The starting design is a 93-residue minibinder that rests its opening loop and first two helices against strands and loops of its target, a peptidoglycan endopeptidase from Alphaproteobacteria.

Target: MRCGLAAAGAARALVGARFRLHGRDPATGLDCVGVAACALGRKVPGDYALRTGDADRAASRIAAAGLARVAAGRPGDVVLMRVGPAQLHLGVLIEGGMVHADAGLRRVVERPGPPGWPVIGCFRPQAEE

Starting binder: GPLPLGMTLLEYLKEAKEGMKEYAEKTEKAKNGEYSLEVAEDTALFFSNLKFQFEQDIEGREMTEEEKKLVKEIREMYNKNMKEMEEVIKKLQ

Computed backbone of the complex, before any changes:
């Protein structure tokens, strides 16, 4: 899977793609899982746990997909955030910000600065594969 | 903090309102019987999450009268759609 600056570059290239709930293809639309999957070049789990706000389960499933949990995020890492009492969200860290699927704006966007939501954890893709 | 894509608050609110206009179509489909219980529940959760994120993005910002009006309109759209989805779910249960 892609990692580091390669993953960050792949994420930045997704900016402008349409938002689509359950979307996995930038040509037809992406949600937050789709952004992470496209950036890393592999499947990223999290559908049910993200919708129910089950942070431990979401973190466990991301780690089981081969991403190492890290203490501090860097470009190319997947960030897991709490955006509501029953809702978790994923983004991909880049230099100076984050790429994520923004449902309200109906597209994949770059948000400058630190993530605007409480961070549950950061997960680093491994270069193996 | 900064808004996505370097938007002004006014640009952000206009885009958010257009998003809600598009998403209100989901509520109409649900009311017409086009959704299963599972899809209706997912749709209601989607509106709830949009509202929560919207409120976080605008929290604490100074607003012009035009921006306050847009916020009021967007809140009304969220509340209307969430209430209608709640009624659809009750009928499907």
């Amino acid at each position: 899977m892609r990692c580091g600056l390669a993953a960050a570059g792949a994420a930045r290239a997704l900016v402008g793609a349409r938002f689509r709930l359950h979307g996995r293809d930038p040509a037809t639309g992406l949600d937050c899982v789709g952004v992470a999957a496209c950036a890393l070049g592999r499947k990223v789990p999290g559908d049910y746990a993200l919708r129910t706000g089950d942070a431990d389960r979401a973190a466990s499933r991301i780690a089981a997909a081969g991403l190492a949990r890290v203490a501090a995020g860097r470009p190319g890492d997947v960030v897991l955030m709490r955006v509501g009492p029953a809702q978790l969200h994923l983004g991909v860290l880049i230099e100076g910000g984050m790429v994520h699927a923004d449902a309200g704006l109906r597209r994949v966007v770059e948000r400058p600065g630190p993530p605007g939501w409480p961070v549950i954890g950061c997960f680093r893709p491994q270069a193996e594969e | 903090g900064p808004l996505p894509l370097g938007m002004t608050l006014l640009e952000y609110l206009k885009e958010a309102k257009e998003g809600m206009k598009e998403y209100a179509e989901k509520t109409e489909k649900a009311k017409n019987g086009e959704y299963s219980l599972e899809v209706a529940e997912d749709t209601a959760l989607f509106f709830s999450n949009l509202k929560f994120q919207f409120e976080q993005d605008i929290e604490g910002r100074e607003m012009t009268e035009e921006e306050k009006k847009l916020v009021k309109e967007i809140r009304e759209m969220y509340n209307k759609n969430m209430k209608e989805m709640e009624e659809v779910i009750k009928k499907l249960q």

The binder's loop runs along target residues 109–112, its first helix faces target Arg106 and Arg107, and its second covers target Val83, Ala103 and Trp117. All structures and effects here are a model's predictions, unverified by measurement. Mutations are always in the binder, and each design is compared with the parent, the best design so far, which changes only when bettered.

Does p.Glu22Asp + p.Tyr23Val push affinity up or down? In the first helix, Glu22 salt-bridges target Arg106, while Tyr23 lies against target Arg106 and Ala103, hydrogen-bonding the latter's backbone.

Down, the model predicts. Asp22 touches the arginine without a salt bridge, and Val23 has no lasting contact. Both may be too short.

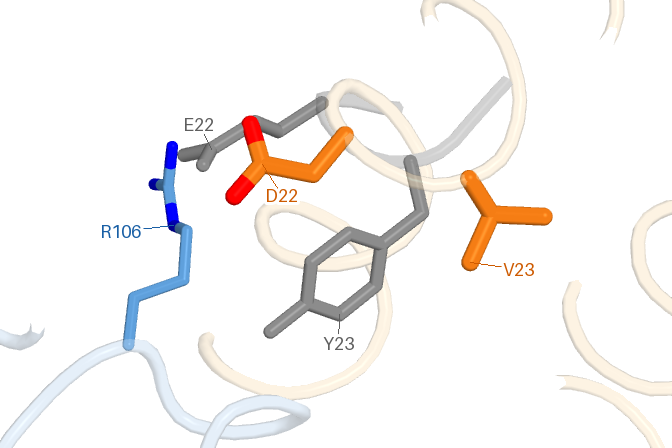
The p.Glu22Asp + p.Tyr23Val sites near target Arg106, with the parent overlaid on the new pose, old side chains gray, new ones orange and target residues blue. Dashes in these pictures mark polar contacts in a single prediction; some don't hold up in repeat predictions, and the text doesn't count them.

Is p.Tyr23Val + p.Glu86Leu a gain or a loss? It replaces the same tyrosine and a third-helix glutamate with no steady target contact.

A large predicted loss. Neither new residue engages, and binder Glu15 and Glu22 lose their bridges to target Arg106. The missing tyrosine, common to both designs, is the likely cause.

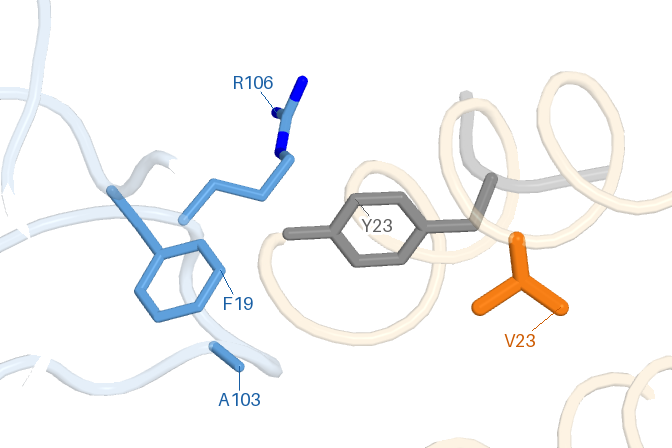
The p.Tyr23Val site with target Phe19, Ala103 and Arg106.

Is p.Leu3Tyr + p.Phe52Leu tolerated? Leu3 in the loop grazes target Pro112, and Phe52 in the second helix covers target Val83 and Gly84.

No, predicted affinity falls sharply. The model cannot place the binder reliably, so contacts offer no explanation.

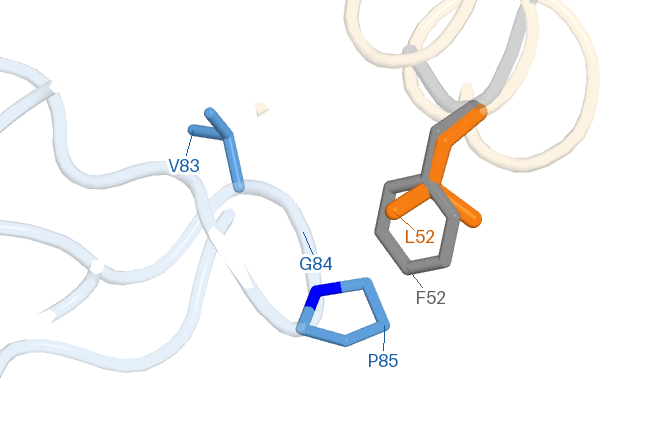
The p.Phe52Leu variant overlaid on the parent's pose, with target Val83, Gly84 and Pro85.

Is p.Gly1Ser + p.Leu5Glu likely to hurt the interaction? Gly1 has no steady partner, while Leu5 touches target Val109 and pairs backbones with target Glu110.

No, it is predicted to help, and this becomes the parent. Ser1 hydrogen-bonds the backbone of target Gly116, and binder Pro2 gains a backbone bond to target Arg111. These may outweigh the like charges of Glu5 and target Glu110, whose backbones stay paired.

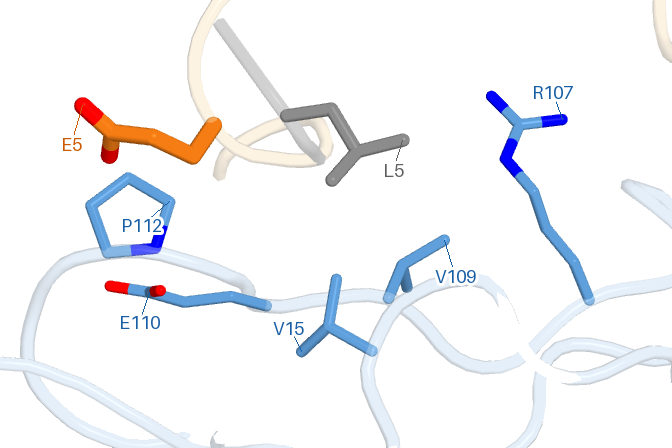
The p.Leu5Glu site with target Val109 and Glu110.

What does p.Leu3Tyr + p.Pro4Asp do to target engagement? Leu3 brushes target Arg111 and Pro112, and Pro4 nestles among target Leu105, Val109 and Arg111.

Predicted engagement is much weaker. Tyr3 only skims the surface. Asp4 bridges to target Arg107 but keeps only Val109 of proline's partners, and the binder's first two residues lose contacts. Charge probably suits this largely nonpolar patch poorly.

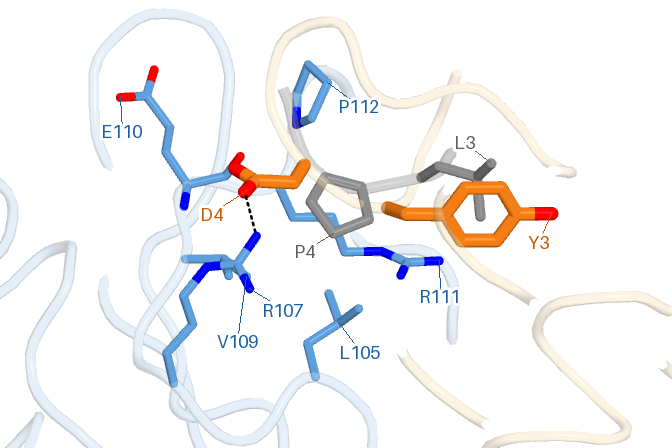
The p.Leu3Tyr + p.Pro4Asp sites with target Leu105, Arg107, Val109 and Arg111.

How does p.Pro2Ala + p.Gln53Met rank against the parent? Pro2 contacts target Arg111 and Pro112, and second-helix Gln53 leans on target Trp117.

Below it in predicted binding. Ala2 keeps only target Pro112, Met53 finds no steady partner, and the binder shifts. A looser loop or the lost tryptophan contact could be responsible.

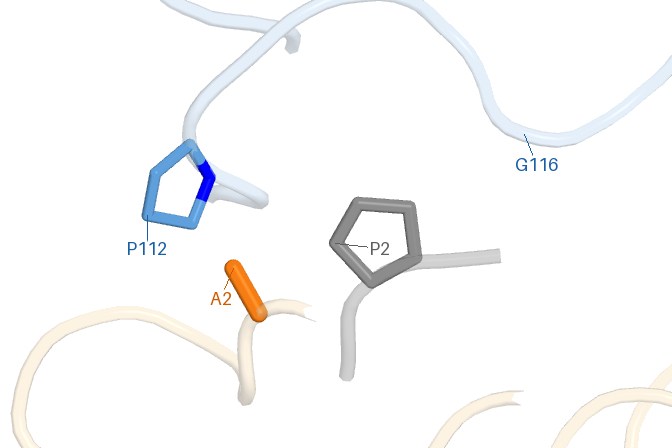
The p.Pro2Ala site with target Pro112 and Gly116.

Which way does p.Pro4Asp + p.Leu50Val move affinity? Pro4 occupies the patch around target Val109, and second-helix Leu50 touches target Ala103.

Far down, by prediction, with no dependable pose. A second setback with Asp4 casts suspicion on it, though neither design isolates it.

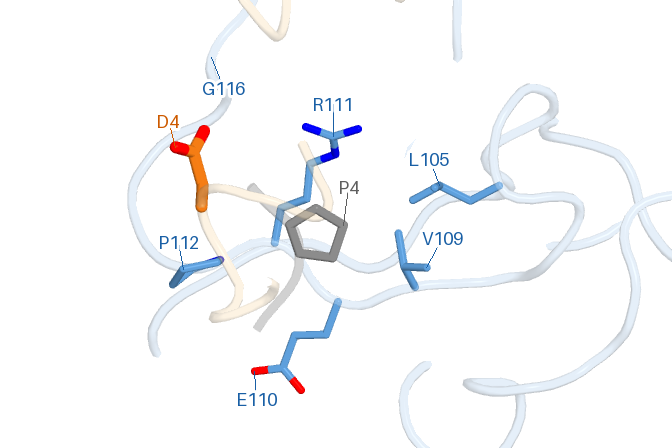
The p.Pro4Asp variant overlaid on the parent's pose, with target Leu105, Val109 and Arg111.

Would you call p.Glu5Asp + p.Glu22Asp a gain or a loss? Glu5 pairs backbones with target Glu110, and Glu22 bridges to target Arg106.

A large computed loss. Both interactions survive, and Asp5 even adds a bridge to target Arg107. The cost may lie elsewhere: binder Ser1 and Pro2 lose hydrogen bonds, and binder Tyr23 leaves target Arg106.

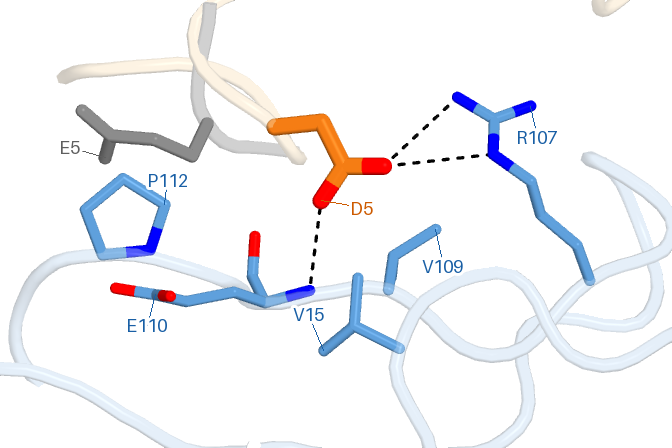
The p.Glu5Asp site with target Arg107, Val109 and Glu110.

Can the binder take p.Glu5Lys + p.Asn49Ser without losing affinity? Glu5 sits beside target Glu110, and second-helix Asn49 hydrogen-bonds target Gln87.

Yes, predicted affinity even improves, and both mutations carry forward. Lys5 keeps the backbone pairing and turns repulsion into a salt bridge, the likeliest benefit. Ser49 touches target Gln87 without the hydrogen bond.

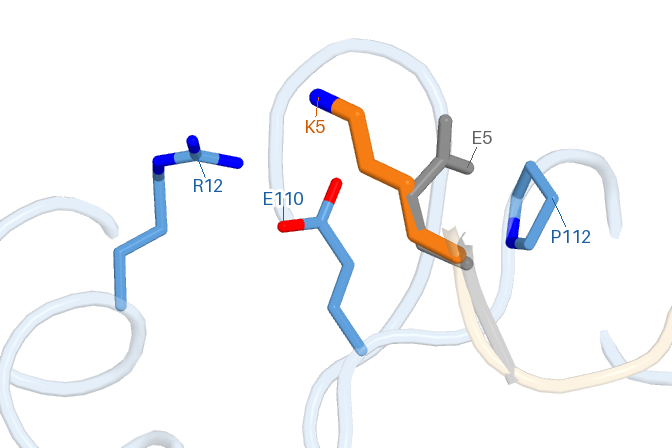
The p.Glu5Lys site with target Arg12, Glu110 and Pro112.

Would p.Asp42Asn + p.Gln53Val harm the interaction? Second-helix Asp42 now only grazes target Arg51, while Gln53 rests on target Val83 and Trp117.

No, the model expects it to help, making this the parent. Asn42 remains marginal, and Val53 keeps both partners, plausibly matching their nonpolar surfaces better. The gain comes despite binder Ser1 and Pro2 losing their hydrogen bonds.

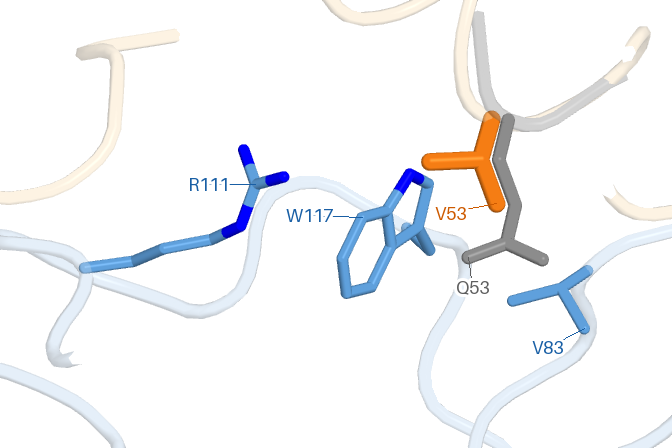
The p.Gln53Val site with target Val83, Arg111 and Trp117.

What follows for engagement from p.Glu18Asp + p.Phe52Gln? First-helix Glu18 scarcely reaches target Arg106, and Phe52 covers target Val83 and Gly84.

Much weaker engagement is predicted. Asp18 stays peripheral, while Gln52 moves to target Trp117, which binder Gln56 no longer touches. Losing the ring's packing probably matters most.

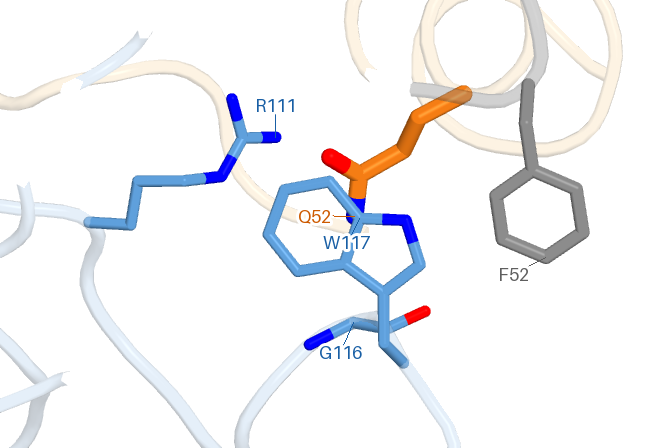
The p.Phe52Gln site with target Arg111, Gly116 and Trp117, the parent overlaid on the new pose.

Where does p.Val53Asp + p.Asp57Trp stand against the parent? Val53 touches target Val83 and Trp117, and second-helix Asp57 bridges to target Arg111 near target Asp102.

Far below it in modelled binding. No trustworthy pose emerges, but putting charge on a nonpolar patch and swapping a salt bridge for bulk could each be costly.

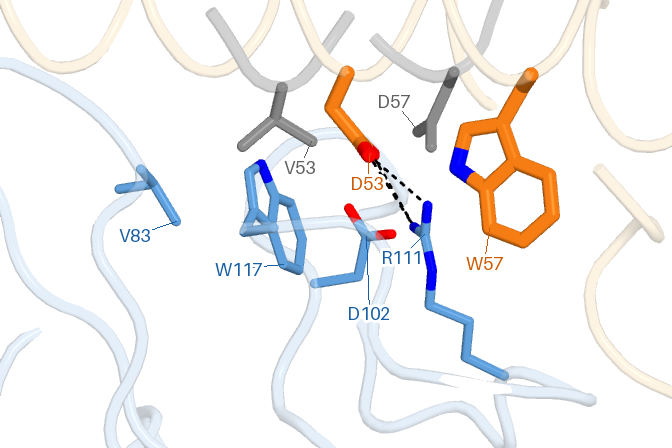
The p.Val53Asp + p.Asp57Trp sites with target Val83, Asp102, Arg111 and Trp117.

Does p.Glu15Asp + p.Phe52Glu raise or lower affinity? First-helix Glu15 bridges to target Arg107, and Phe52 lies over target Val83 and Gly84.

It lowers predicted affinity greatly, leaving the pose uncertain. This fits a need for Phe52, although shortening Glu15 may contribute.

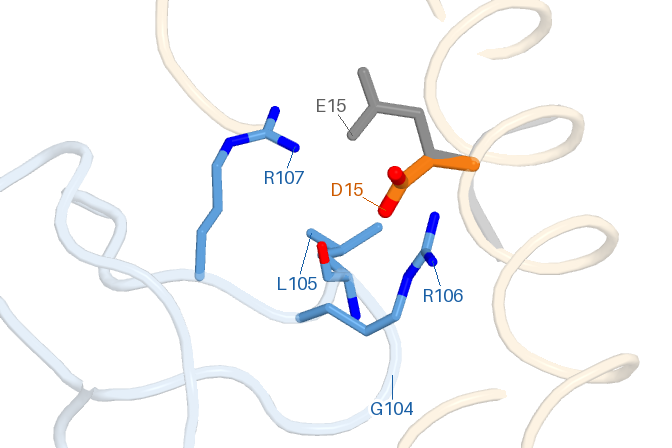
The p.Glu15Asp variant overlaid on the parent's pose, with target Arg106 and Arg107.

Does binding gain or lose from p.Tyr12His + p.Asp57Ser? First-helix Tyr12 rests on target Leu105, and Asp57 pairs with target Arg111.

It loses heavily in the model. His12 still meets the leucine, but Ser57 hardly reaches the arginine, so the missing salt bridge is a plausible cause.

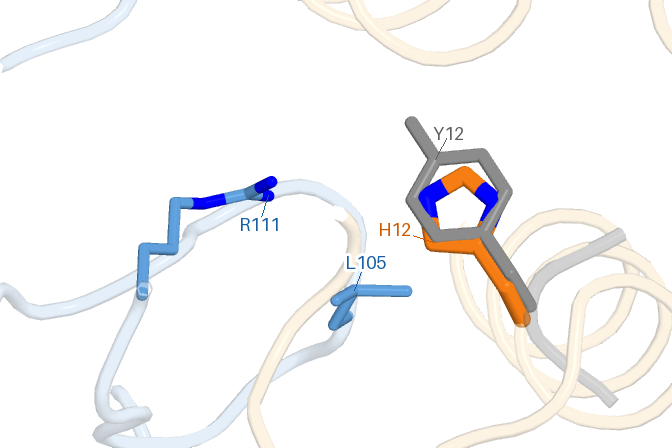
The p.Tyr12His site with target Leu105 and Arg111.

Is affinity preserved with p.Tyr23His + p.Asp57Asn? Tyr23 contacts target Ala103 and Arg106, and Asp57 bridges to target Arg111.

No, predicted affinity drops. His23 keeps the bond to the alanine's backbone but loses the packing, and Asn57 offers the arginine only a hydrogen bond. Hydrogen bonds alone seem insufficient here.

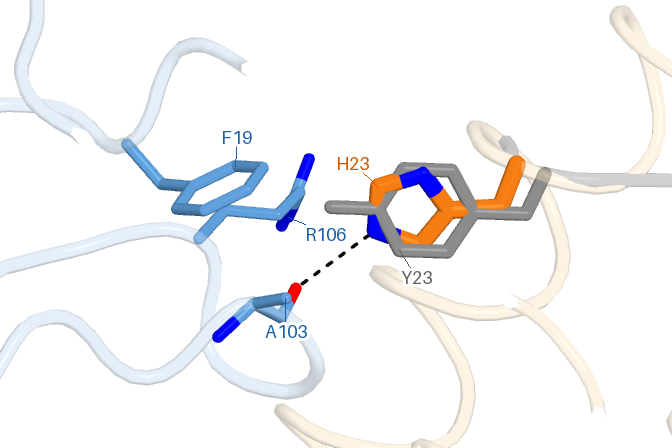
The p.Tyr23His site with target Phe19, Ala103 and Arg106.

Might p.Leu45His + p.Val53Trp hurt the interaction? Second-helix Leu45 skims target Arg51, Ala86 and Gln87, and Val53 sits against target Val83 and Trp117.

Yes, it is predicted to hurt. His45 engages all three neighbours, and Trp53 adds target His89, His100 and Asp102. However, binder Met7, Tyr23 and Gln56 each lose a packing contact, suggesting that the bulk unsettles the wider fit.

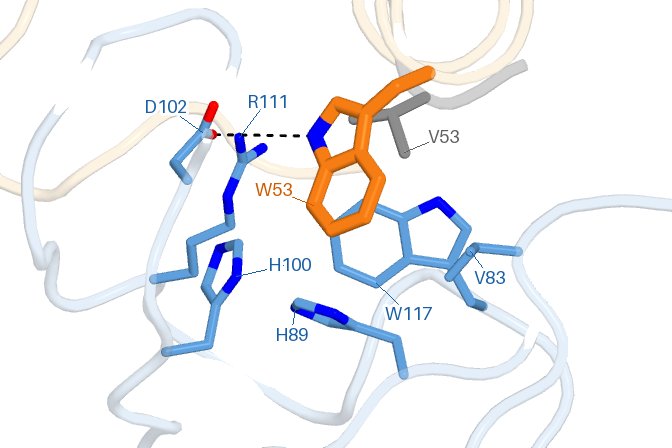
The p.Val53Trp site with target Val83, His89, His100, Asp102 and Trp117.

How does engagement respond to p.Tyr23Arg + p.Leu50Trp? Both original residues press on target Ala103, and Tyr23 also meets target Arg106.

It is predicted to weaken greatly. Arg23 keeps only the bond to the alanine's backbone. Trp50 still touches the alanine but binder Phe46 no longer does, so crowding may compound the lost tyrosine packing.

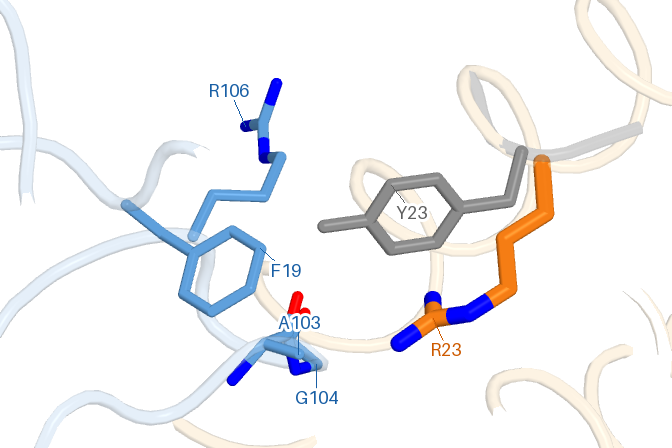
The p.Tyr23Arg site with target Phe19, Ala103, Gly104 and Arg106.

How does p.Lys5Met + p.Val53Phe compare with the parent? Lys5 bridges to target Glu110, and Val53 contacts target Val83 and Trp117.

Its predicted binding ranks far lower. Met5 gains packing but forfeits the bridge, Phe53 trades target Val83 for Arg111, and binder Ser49 and Gln56 lose contacts. Lost charge and added bulk may both count.

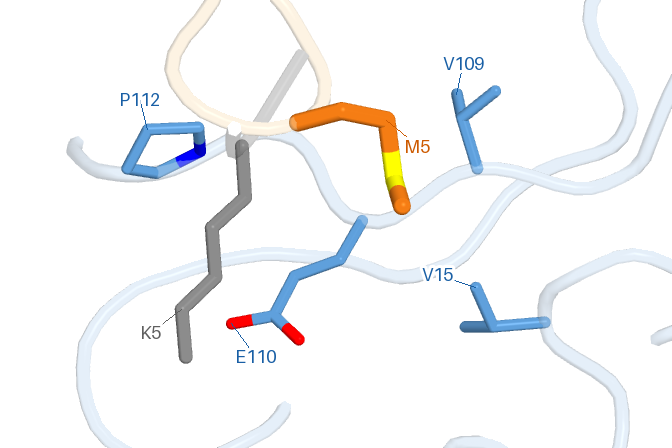
The p.Lys5Met site with target Val15, Val109 and Glu110.

Does p.Pro2Ile + p.Tyr23Phe send affinity up or down? Pro2 touches target Pro112, while Tyr23 hydrogen-bonds target Ala103 and leans on target Arg106.

Far down, according to the model. Ile2 keeps its partner, but Phe23 has no steady contact, suggesting that tyrosine's hydroxyl holds the ring in place.

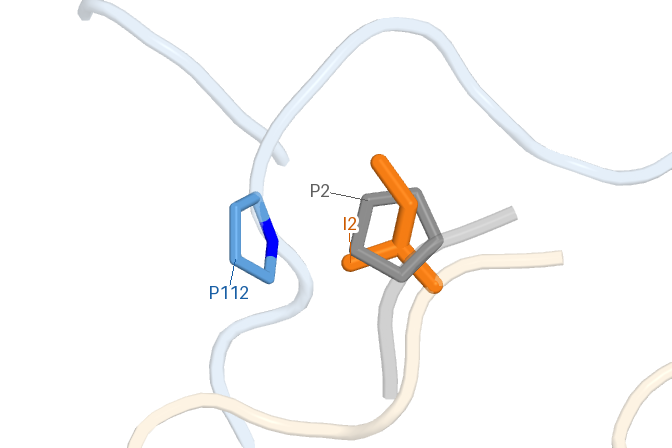
The p.Pro2Ile site with target Pro112.

The best design overall carries p.Gly1Ser + p.Leu5Lys + p.Asp42Asn + p.Asn49Ser + p.Gln53Val. Its interface is confidently modelled, and its predicted binding is far better than the starting design's.

Final binder: SPLPKGMTLLEYLKEAKEGMKEYAEKTEKAKNGEYSLEVAENTALFFSSLKFVFEQDIEGREMTEEEKKLVKEIREMYNKNMKEMEEVIKKLQ

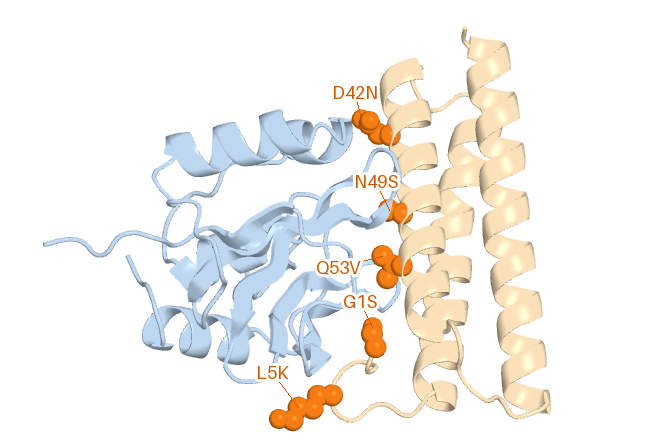
The final complex, with the target pale blue, the binder pale orange and side chains that differ from the start as orange spheres.

What does this target want from a binder? Mutations came in pairs, so individual preferences are inferences. In the binder's loop, the predictions favor Pro4 against target Leu105 and Val109, and a positive residue at position 5 beside target Glu110. In the first helix, they favor glutamates at 15 and 22 facing target Arg107 and Arg106, and especially Tyr23, which supplies both packing and a hydrogen bond. In the second, they favor Leu50 on target Ala103, aromatic Phe52 over target Val83 and Gly84, small nonpolar Val53 against target Trp117, and acidic Asp57 opposite target Arg111. They disfavor acids at binder positions 4, 52 and 53, large rings at 50 and 53, and new contacts bought at the expense of the existing fit.